Nanobody design against ribosomal silencing factor RsfS

The target was ribosomal silencing factor RsfS from Butyrivibrio, with the sequence: MDKILNTIYNAIDDKKGGNTRILDISAITTISDYFIVTSGNNYNQVRAIADNVEEELLKKHGMRPERVEGYNNGEWILLDYIDYVIHVFDREQRLFYDIERIWSDGKEIEVK

The starting nanobody, numbered sequentially like the target, was: EVQLVESGGGLVQAGGSLRLSCVASGIRASLEFMAWYRQPPGNERDWVATIIGGSTNYADSVKGRFTVSRDNAKNTLYLQMNSLEPEDTATYYCWDPIYLIWGQGTLVTVSS

The two are predicted to dock like this:
């Protein structure tokens, strides 16, 4: 696993992120290299996951996000690191399950 | 930054066809990973179709009748809807799952 991906995964796992998916999309698109989806059970956990990912990426790799969306909402947070796009959803959000289903049927994209 | 604008909705007779458009704009706008959703009156938003790179996927209820395509030169995503049924009546949205951006929607009404 890529060192940056390992940092992201461990930061999510430290905050008990659920149903985490890491997809290498670099072979089929120019948008980004990795698409990461995870979930928290509530507003506080969603923010805690996002906070920890930001903190660990800065601490261990000096990385800052290009853009952060949805932080104050807590139902969905986007952390855009250009080559790494991270979505943290409240597990009750319909969109989380739609993304999870679409990606689990994505026969052209695999976690590496 | 990324903006999505749908058009092409209207009133059509059952059995008819419509072509919806979604124009994407912004520095990092891309059509490589996009989706169509619809919201029937008084109901929640439902997934219709996804395009990921060269692959397309469709909800069972529209498979064989709807086709997603794109024109990268015009930054436009299309939804060709054939053999329309009253159950297809909805506001149709395009969606950018990278930035979680929705368009404003375009209303399609299919009459008996």
């Amino acid at each position: 696993m890529d060192k940056i991906l390992n940092t992201i995964y461990n930061a999510i796992d430290d905050k008990k992120g659920g149903n985490t998916r890491i997809l290498d999309i670099s072979a089929i698109t120019t948008i980004s290299d990795y698409f990461i989806v995870t979930s928290g059970n509530n507003y506080n956990q969603v923010r805690a996951i996002a906070d920890n990912v930001e903190e660990e990426l800065l601490k261990k790799h000096g990385m800052r996000p290009e853009r952060v969306e949805g932080y104050n909402n807590g139902e969905w947070i986007l952390l855009d690191y250009i080559d790494y796009v991270i979505h943290v959803f409240d597990r009750e959000q319909r969109l989380f399950y739609d993304i999870e289903r679409i990606w689990s049927d994505g026969k052209e994209i695999e976690v590496k | 930054e990324v903006q999505l604008v749908e058009s092409g909705g209207g009133l059509v007779q059952a059995g008819g066809s419509l072509r919806l458009s979604c124009v994407a704009s912004g520095i990092r706008a891309s059509l490589e990973f996009m989706a169509w959703y619809r919201q029937p009156p008084g109901n929640e938003r439902d997934w219709v179709a996804t395009i990921i790179g060269g692959s397309t996927n469709y909800a069972d209820s529209v498979k064989g009748r709807f086709t997603v395509s794109r024109d990268n030169a015009k930054n436009t995503l299309y939804l060709q809807m054939n053999s329309l049924e009253p159950e297809d009546t909805a506001t149709y949205y395009c969606w950018d799952p990278i930035y979680l951006i929705w368009g404003q929607g375009t209303l399609v009404t299919v009459s008996s």

All structures and outcomes here were predicted by computation, not measured.

The first step, P97->R + I98->H in CDR3, was predicted to hinder binding severely. In the parent, P97 made a backbone hydrogen bond to the target's H87, and I98 lay against the target's I31, F35 and V85. The mutant could not be placed reliably, so polar side chains disturbing this hydrophobic patch is only a possible explanation. The parent was kept.

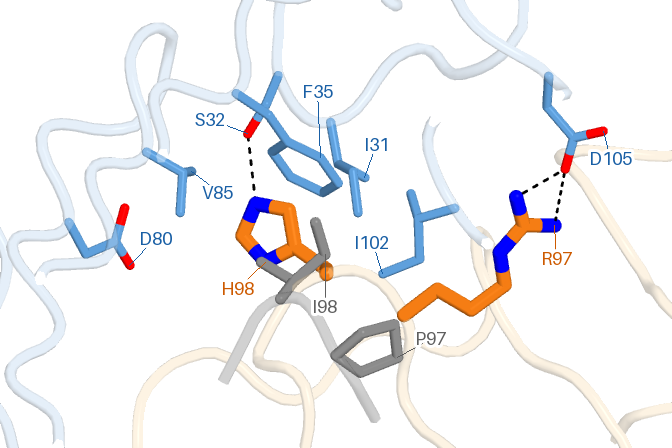
P97->R + I98->H near target I31, F35 and V85, with old side chains gray, new ones orange and target residues blue. The close-ups each come from a single predicted structure, whose polar contacts are dashed; the text goes by what most predictions agree on, which may be fewer bonds.

Next, E32->D + P97->I raised predicted affinity. In CDR1, the shorter D32 kept the hydrogen bond to the target's T29 but gave up one to the T30 backbone. I97 no longer made proline's backbone hydrogen bond and instead met the target's I102. That hydrophobic contact may have helped, though neither mutation was tested alone. This design became the parent.

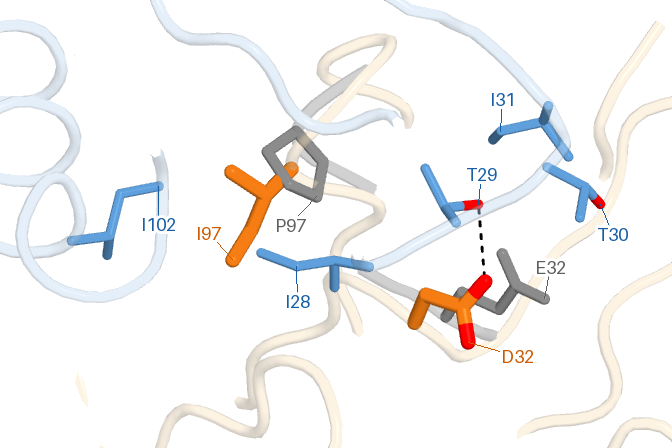
E32->D + P97->I with target T29, T30 and I102.

Y99->A, computed against the new parent, was negative for binding. The CDR3 tyrosine had been resting on the target's I31 and V85, whereas alanine only grazed the target's R67 and L78. Removing the ring probably left that hydrophobic surface uncovered, and Y99 was retained.

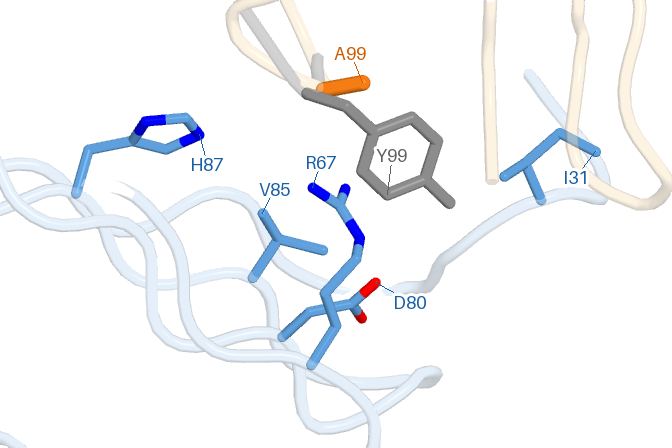
Y99->A with target I31, R67 and V85.

I52->P + G53->D + L100->M reduced modelled binding. In CDR2, P52 touched the target's D105 as isoleucine had, while D53 brought a negative charge close to that same acidic residue. In CDR3, M100 kept the target's W76 and H87 but lost F89 and I99. Either repulsion or poorer packing could have been responsible, and the parent stayed.

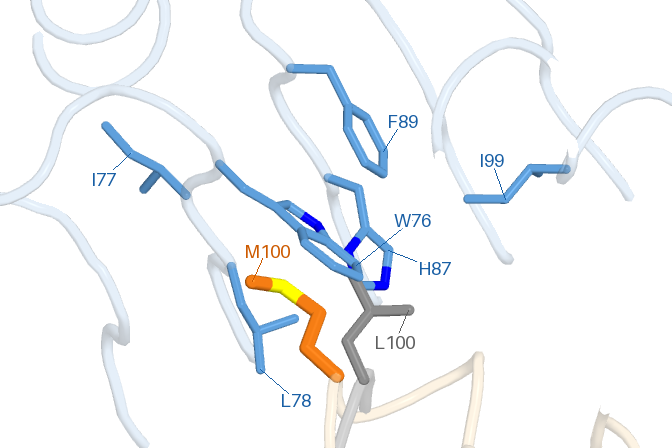
L100->M with target W76, H87, F89 and I99.

D32->N + I52->K + L100->W was a probable impairment, and a large one. N32 traded the target's T29 for I28, bonding to its backbone, and K52 moved from the target's D105 to I28. W100 kept all of leucine's partners and added the target's L95, but the binder's I98 came off target I31. The bulky ring may have displaced the loop, although the other mutations could also have contributed. None was kept.

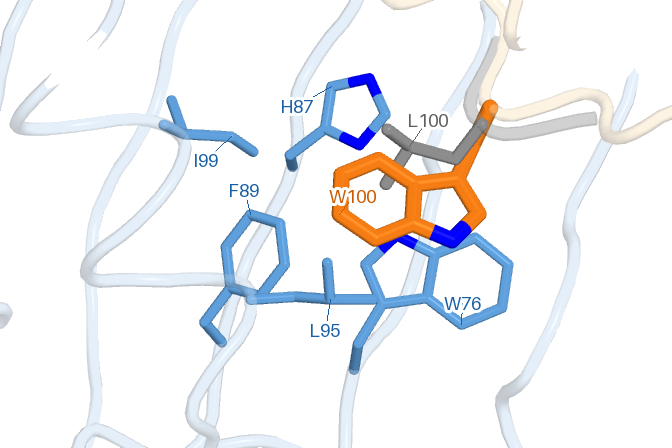
L100->W with target W76, H87, F89, L95 and I99.

I98->H + L100->H was predicted to hinder binding. H98 preserved isoleucine's contacts with the target's I31, V85 and H87 and added a hydrogen bond to target S32. H100, however, touched only the target's W76, losing H87, F89 and I99. This suggested that a polar ring suited the largely hydrophobic pocket poorly, and the pair was dropped.

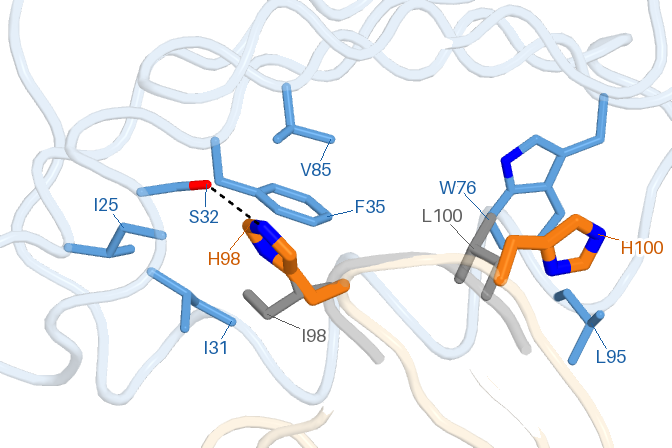
I98->H + L100->H with target I31, S32, W76 and V85.

S30->N + F33->W + Y99->F raised predicted affinity. N30 stayed on the target's I31, and F99 on I31 and V85. In CDR1, the larger W33 extended beyond the target's I25 and I28 to L23, F35 and I102. The binder's R28 also gained hydrogen bonds to the backbone of target I31 and I82. Wider hydrophobic coverage by tryptophan was a plausible cause, but the credit could not be divided. All three were carried forward.

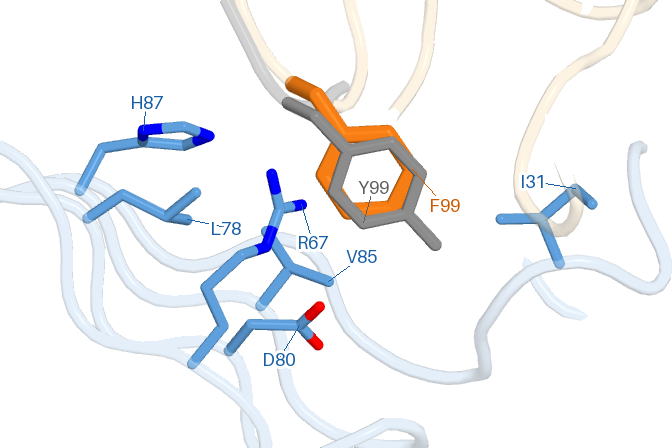
Y99->F with target I31 and V85.

A29->L + N30->K in CDR1 was computed to be negative for binding. Like alanine, L29 only brushed the target's I31, and K30 lay against it as asparagine had. Farther away, the framework's E44 lost its salt bridge with target R94. The local contacts did not explain the decline, and the parent was unchanged.

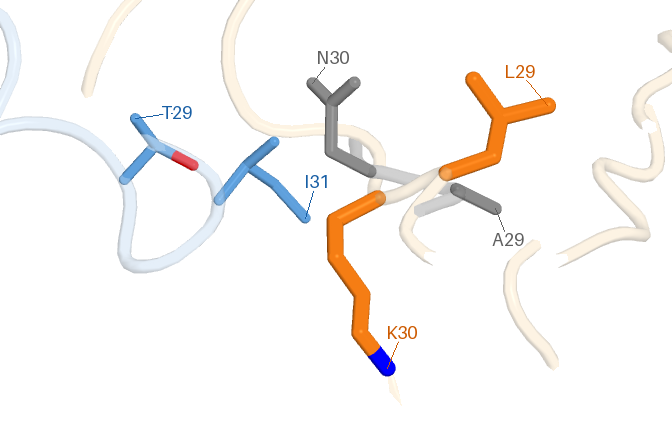
A29->L + N30->K with target T29 and I31.

L100->I boosted modelled binding. Isoleucine kept leucine's contacts with the target's W76, H87, F89 and I99 and also reached L95. In the framework, Y37 gained a hydrogen bond to the backbone of target D98, and R45 a salt bridge with that residue, although the binder's W95 left target I102. Branching closer to the backbone may have fitted the pocket better and settled the framework against the neighboring helix. This became the parent.

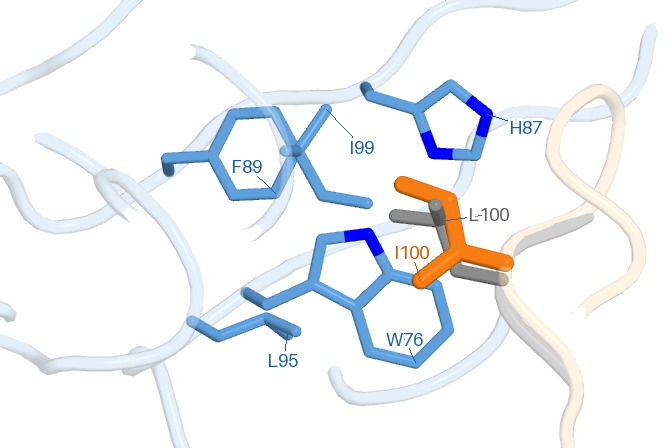
L100->I with target W76, H87, F89, L95 and I99.

W95->N + I98->V in CDR3 was expected to impair binding heavily. W95 had covered the target's L95, D98 and I99, while asparagine found no lasting partner. V98 kept the target's I31 and the backbone hydrogen bond to H87 but lost I25 and T29. The binder's W33 also left target F35, and its Y37 left target D98. The smaller side chains probably left gaps in the interface, and both were discarded.

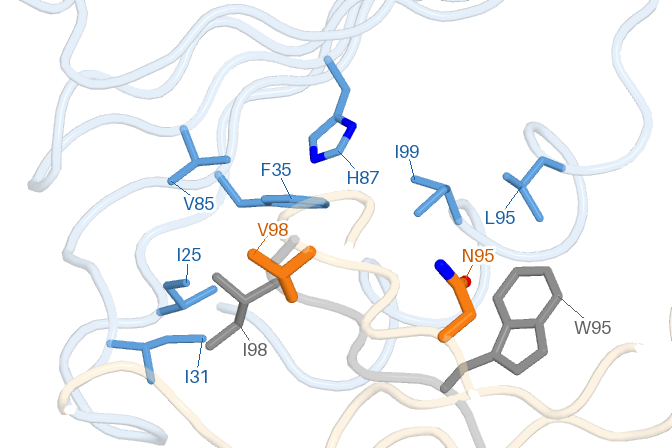
W95->N + I98->V with target I25, I31, L95 and I99.

N30->S + D32->E + I100->L, which restored the starting residues at those positions, was predicted to hinder binding sharply. S30 still touched the target's I31, but E32 lacked aspartate's hydrogen bond to target T29. L100 lost the target's L95, and the framework's hydrogen bond and salt bridge to target D98 disappeared. This reversed the gains seen with isoleucine, though the CDR1 mutations may have added to the cost. The parent stayed.

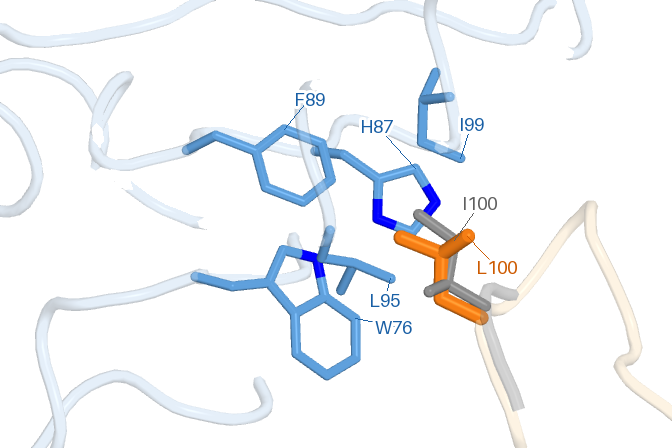
I100->L with target W76, F89, L95 and I99.

N30->R + D32->N lowered predicted affinity by a wide margin. R30 remained on the target's I31. N32 kept aspartate's contacts with the target's I28 and T29 and even added a hydrogen bond to the I28 backbone. The contacts did not account for the result. Both mutations made CDR1 more positive, which may have mattered, and neither was kept.

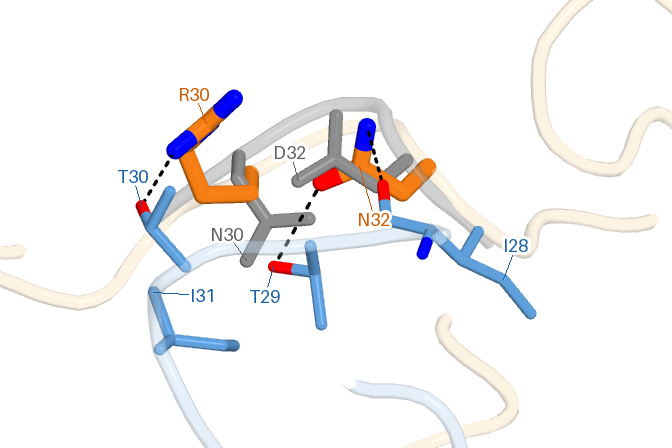
N30->R + D32->N with target I28, T29 and I31.

A29->L + W33->L + N57->K was computed to be strongly negative for binding. L29 again made little contact. L33 kept the target's I25 and I28 but exchanged F35 and I102 for T29 and W103. In CDR2, K57 formed a salt bridge with target D105, where asparagine had no stable contact. That bridge apparently could not offset the other changes, of which losing tryptophan was the likeliest cost. The parent was retained.

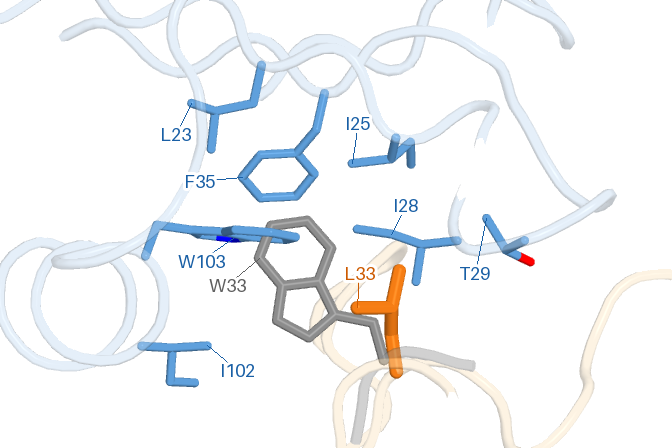
W33->L with target I25, I28, F35, I102 and W103.

F99->L greatly reduced modelled binding. Leucine left the target's I31 and V85 and only skimmed R67, L78 and H87. The binder's R28 lost its hydrogen bond to target I82, and Y37 and R45 lost their polar links to target D98, despite a new salt bridge from binder D46 to target R94. Together with the alanine result, this suggested that the position needed an aromatic ring rather than just a hydrophobic group. F99 stayed.

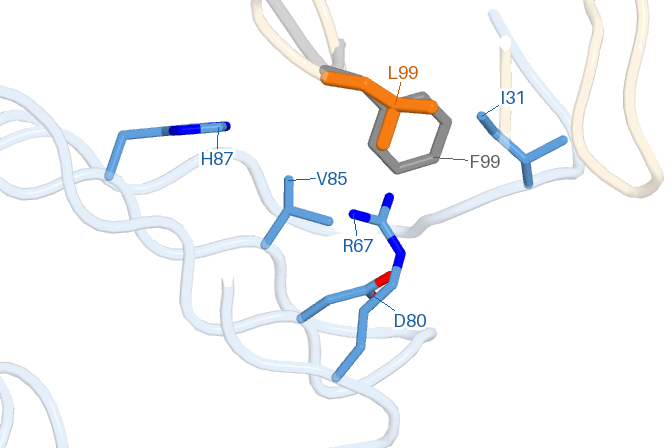
F99->L with target I31, R67 and V85.

G53->V + I97->Y was a probable impairment, and a severe one. The parent's G53 lay just within reach of the target's I28, and I97 sat against target F35 and I102. The mutant gave no dependable binding mode. Crowding by either larger residue was conceivable but could not be confirmed, and the pair was set aside.

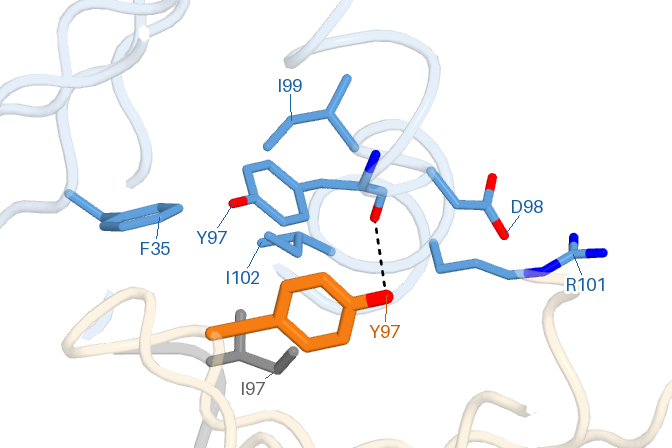
I97->Y with target F35, I99 and I102.

W33->F + I100->N was predicted to hinder binding markedly. F33 lost the target's F35 and I102 and touched W103, much as leucine had. N100 retained only the target's W76, like histidine before it. The binder's R45 lost its salt bridge to target D98, though other framework contacts formed. Reduced hydrophobic packing at both sites was the likely cause, and the parent was kept.

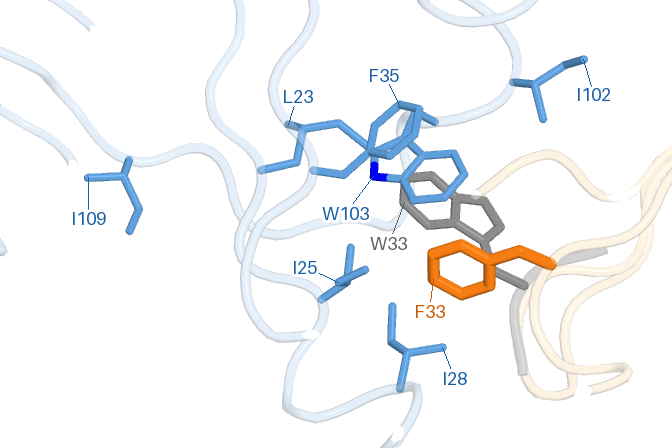
W33->F + I100->N, showing position 33 with target I25, I28, F35, I102 and W103.

The best design overall was the one completed by L100->I, carrying S30->N + E32->D + F33->W + P97->I + Y99->F + L100->I. It had a confidently modelled interface and was predicted to bind far better than the start.

Its sequence was: EVQLVESGGGLVQAGGSLRLSCVASGIRANLDWMAWYRQPPGNERDWVATIIGGSTNYADSVKGRFTVSRDNAKNTLYLQMNSLEPEDTATYYCWDIIFIIWGQGTLVTVSS

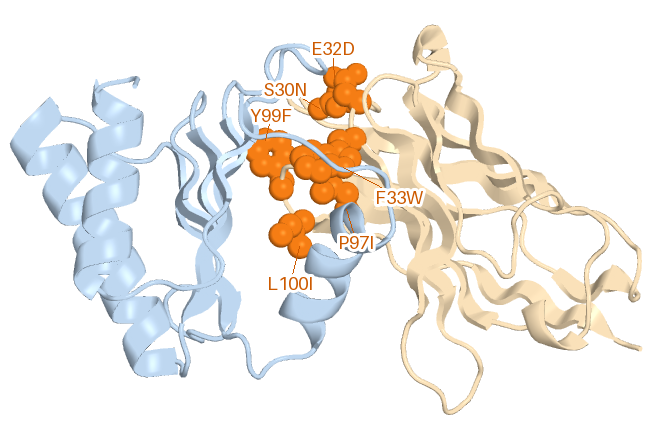
The whole final complex, with the target pale blue, the binder pale orange and side chains that differ from the start as orange spheres.

Overall, the predictions favored a closely fitted hydrophobic CDR3. The firmest evidence came from single mutations, which supported an aromatic ring at binder position 99 against target I31 and V85, and isoleucine at 100 among target W76, H87, F89, L95 and I99. Combined mutations pointed to tryptophan at 33 across target I25, I28, F35 and I102, and tryptophan at 95 on the target helix bearing L95 and I99. They also pointed to isoleucines at 97 and 98, the first on target F35 and I102 and the second on target I25, T29 and I31, with its backbone bonded to H87.

Around that core, the favored design paired the binder's D32 with target T29, R28 with target D80, E44 with target R94, and Y37 and R45 with target D98. The predictions argued against non-aromatic residues at binder position 99 and, less directly, against polar residues at 100, smaller ones at 33, 95 and 98, arginine or tyrosine at 97, and added positive charge at 30 or asparagine at 32. An extra hydrogen bond or salt bridge did not rescue designs that had given up hydrophobic packing.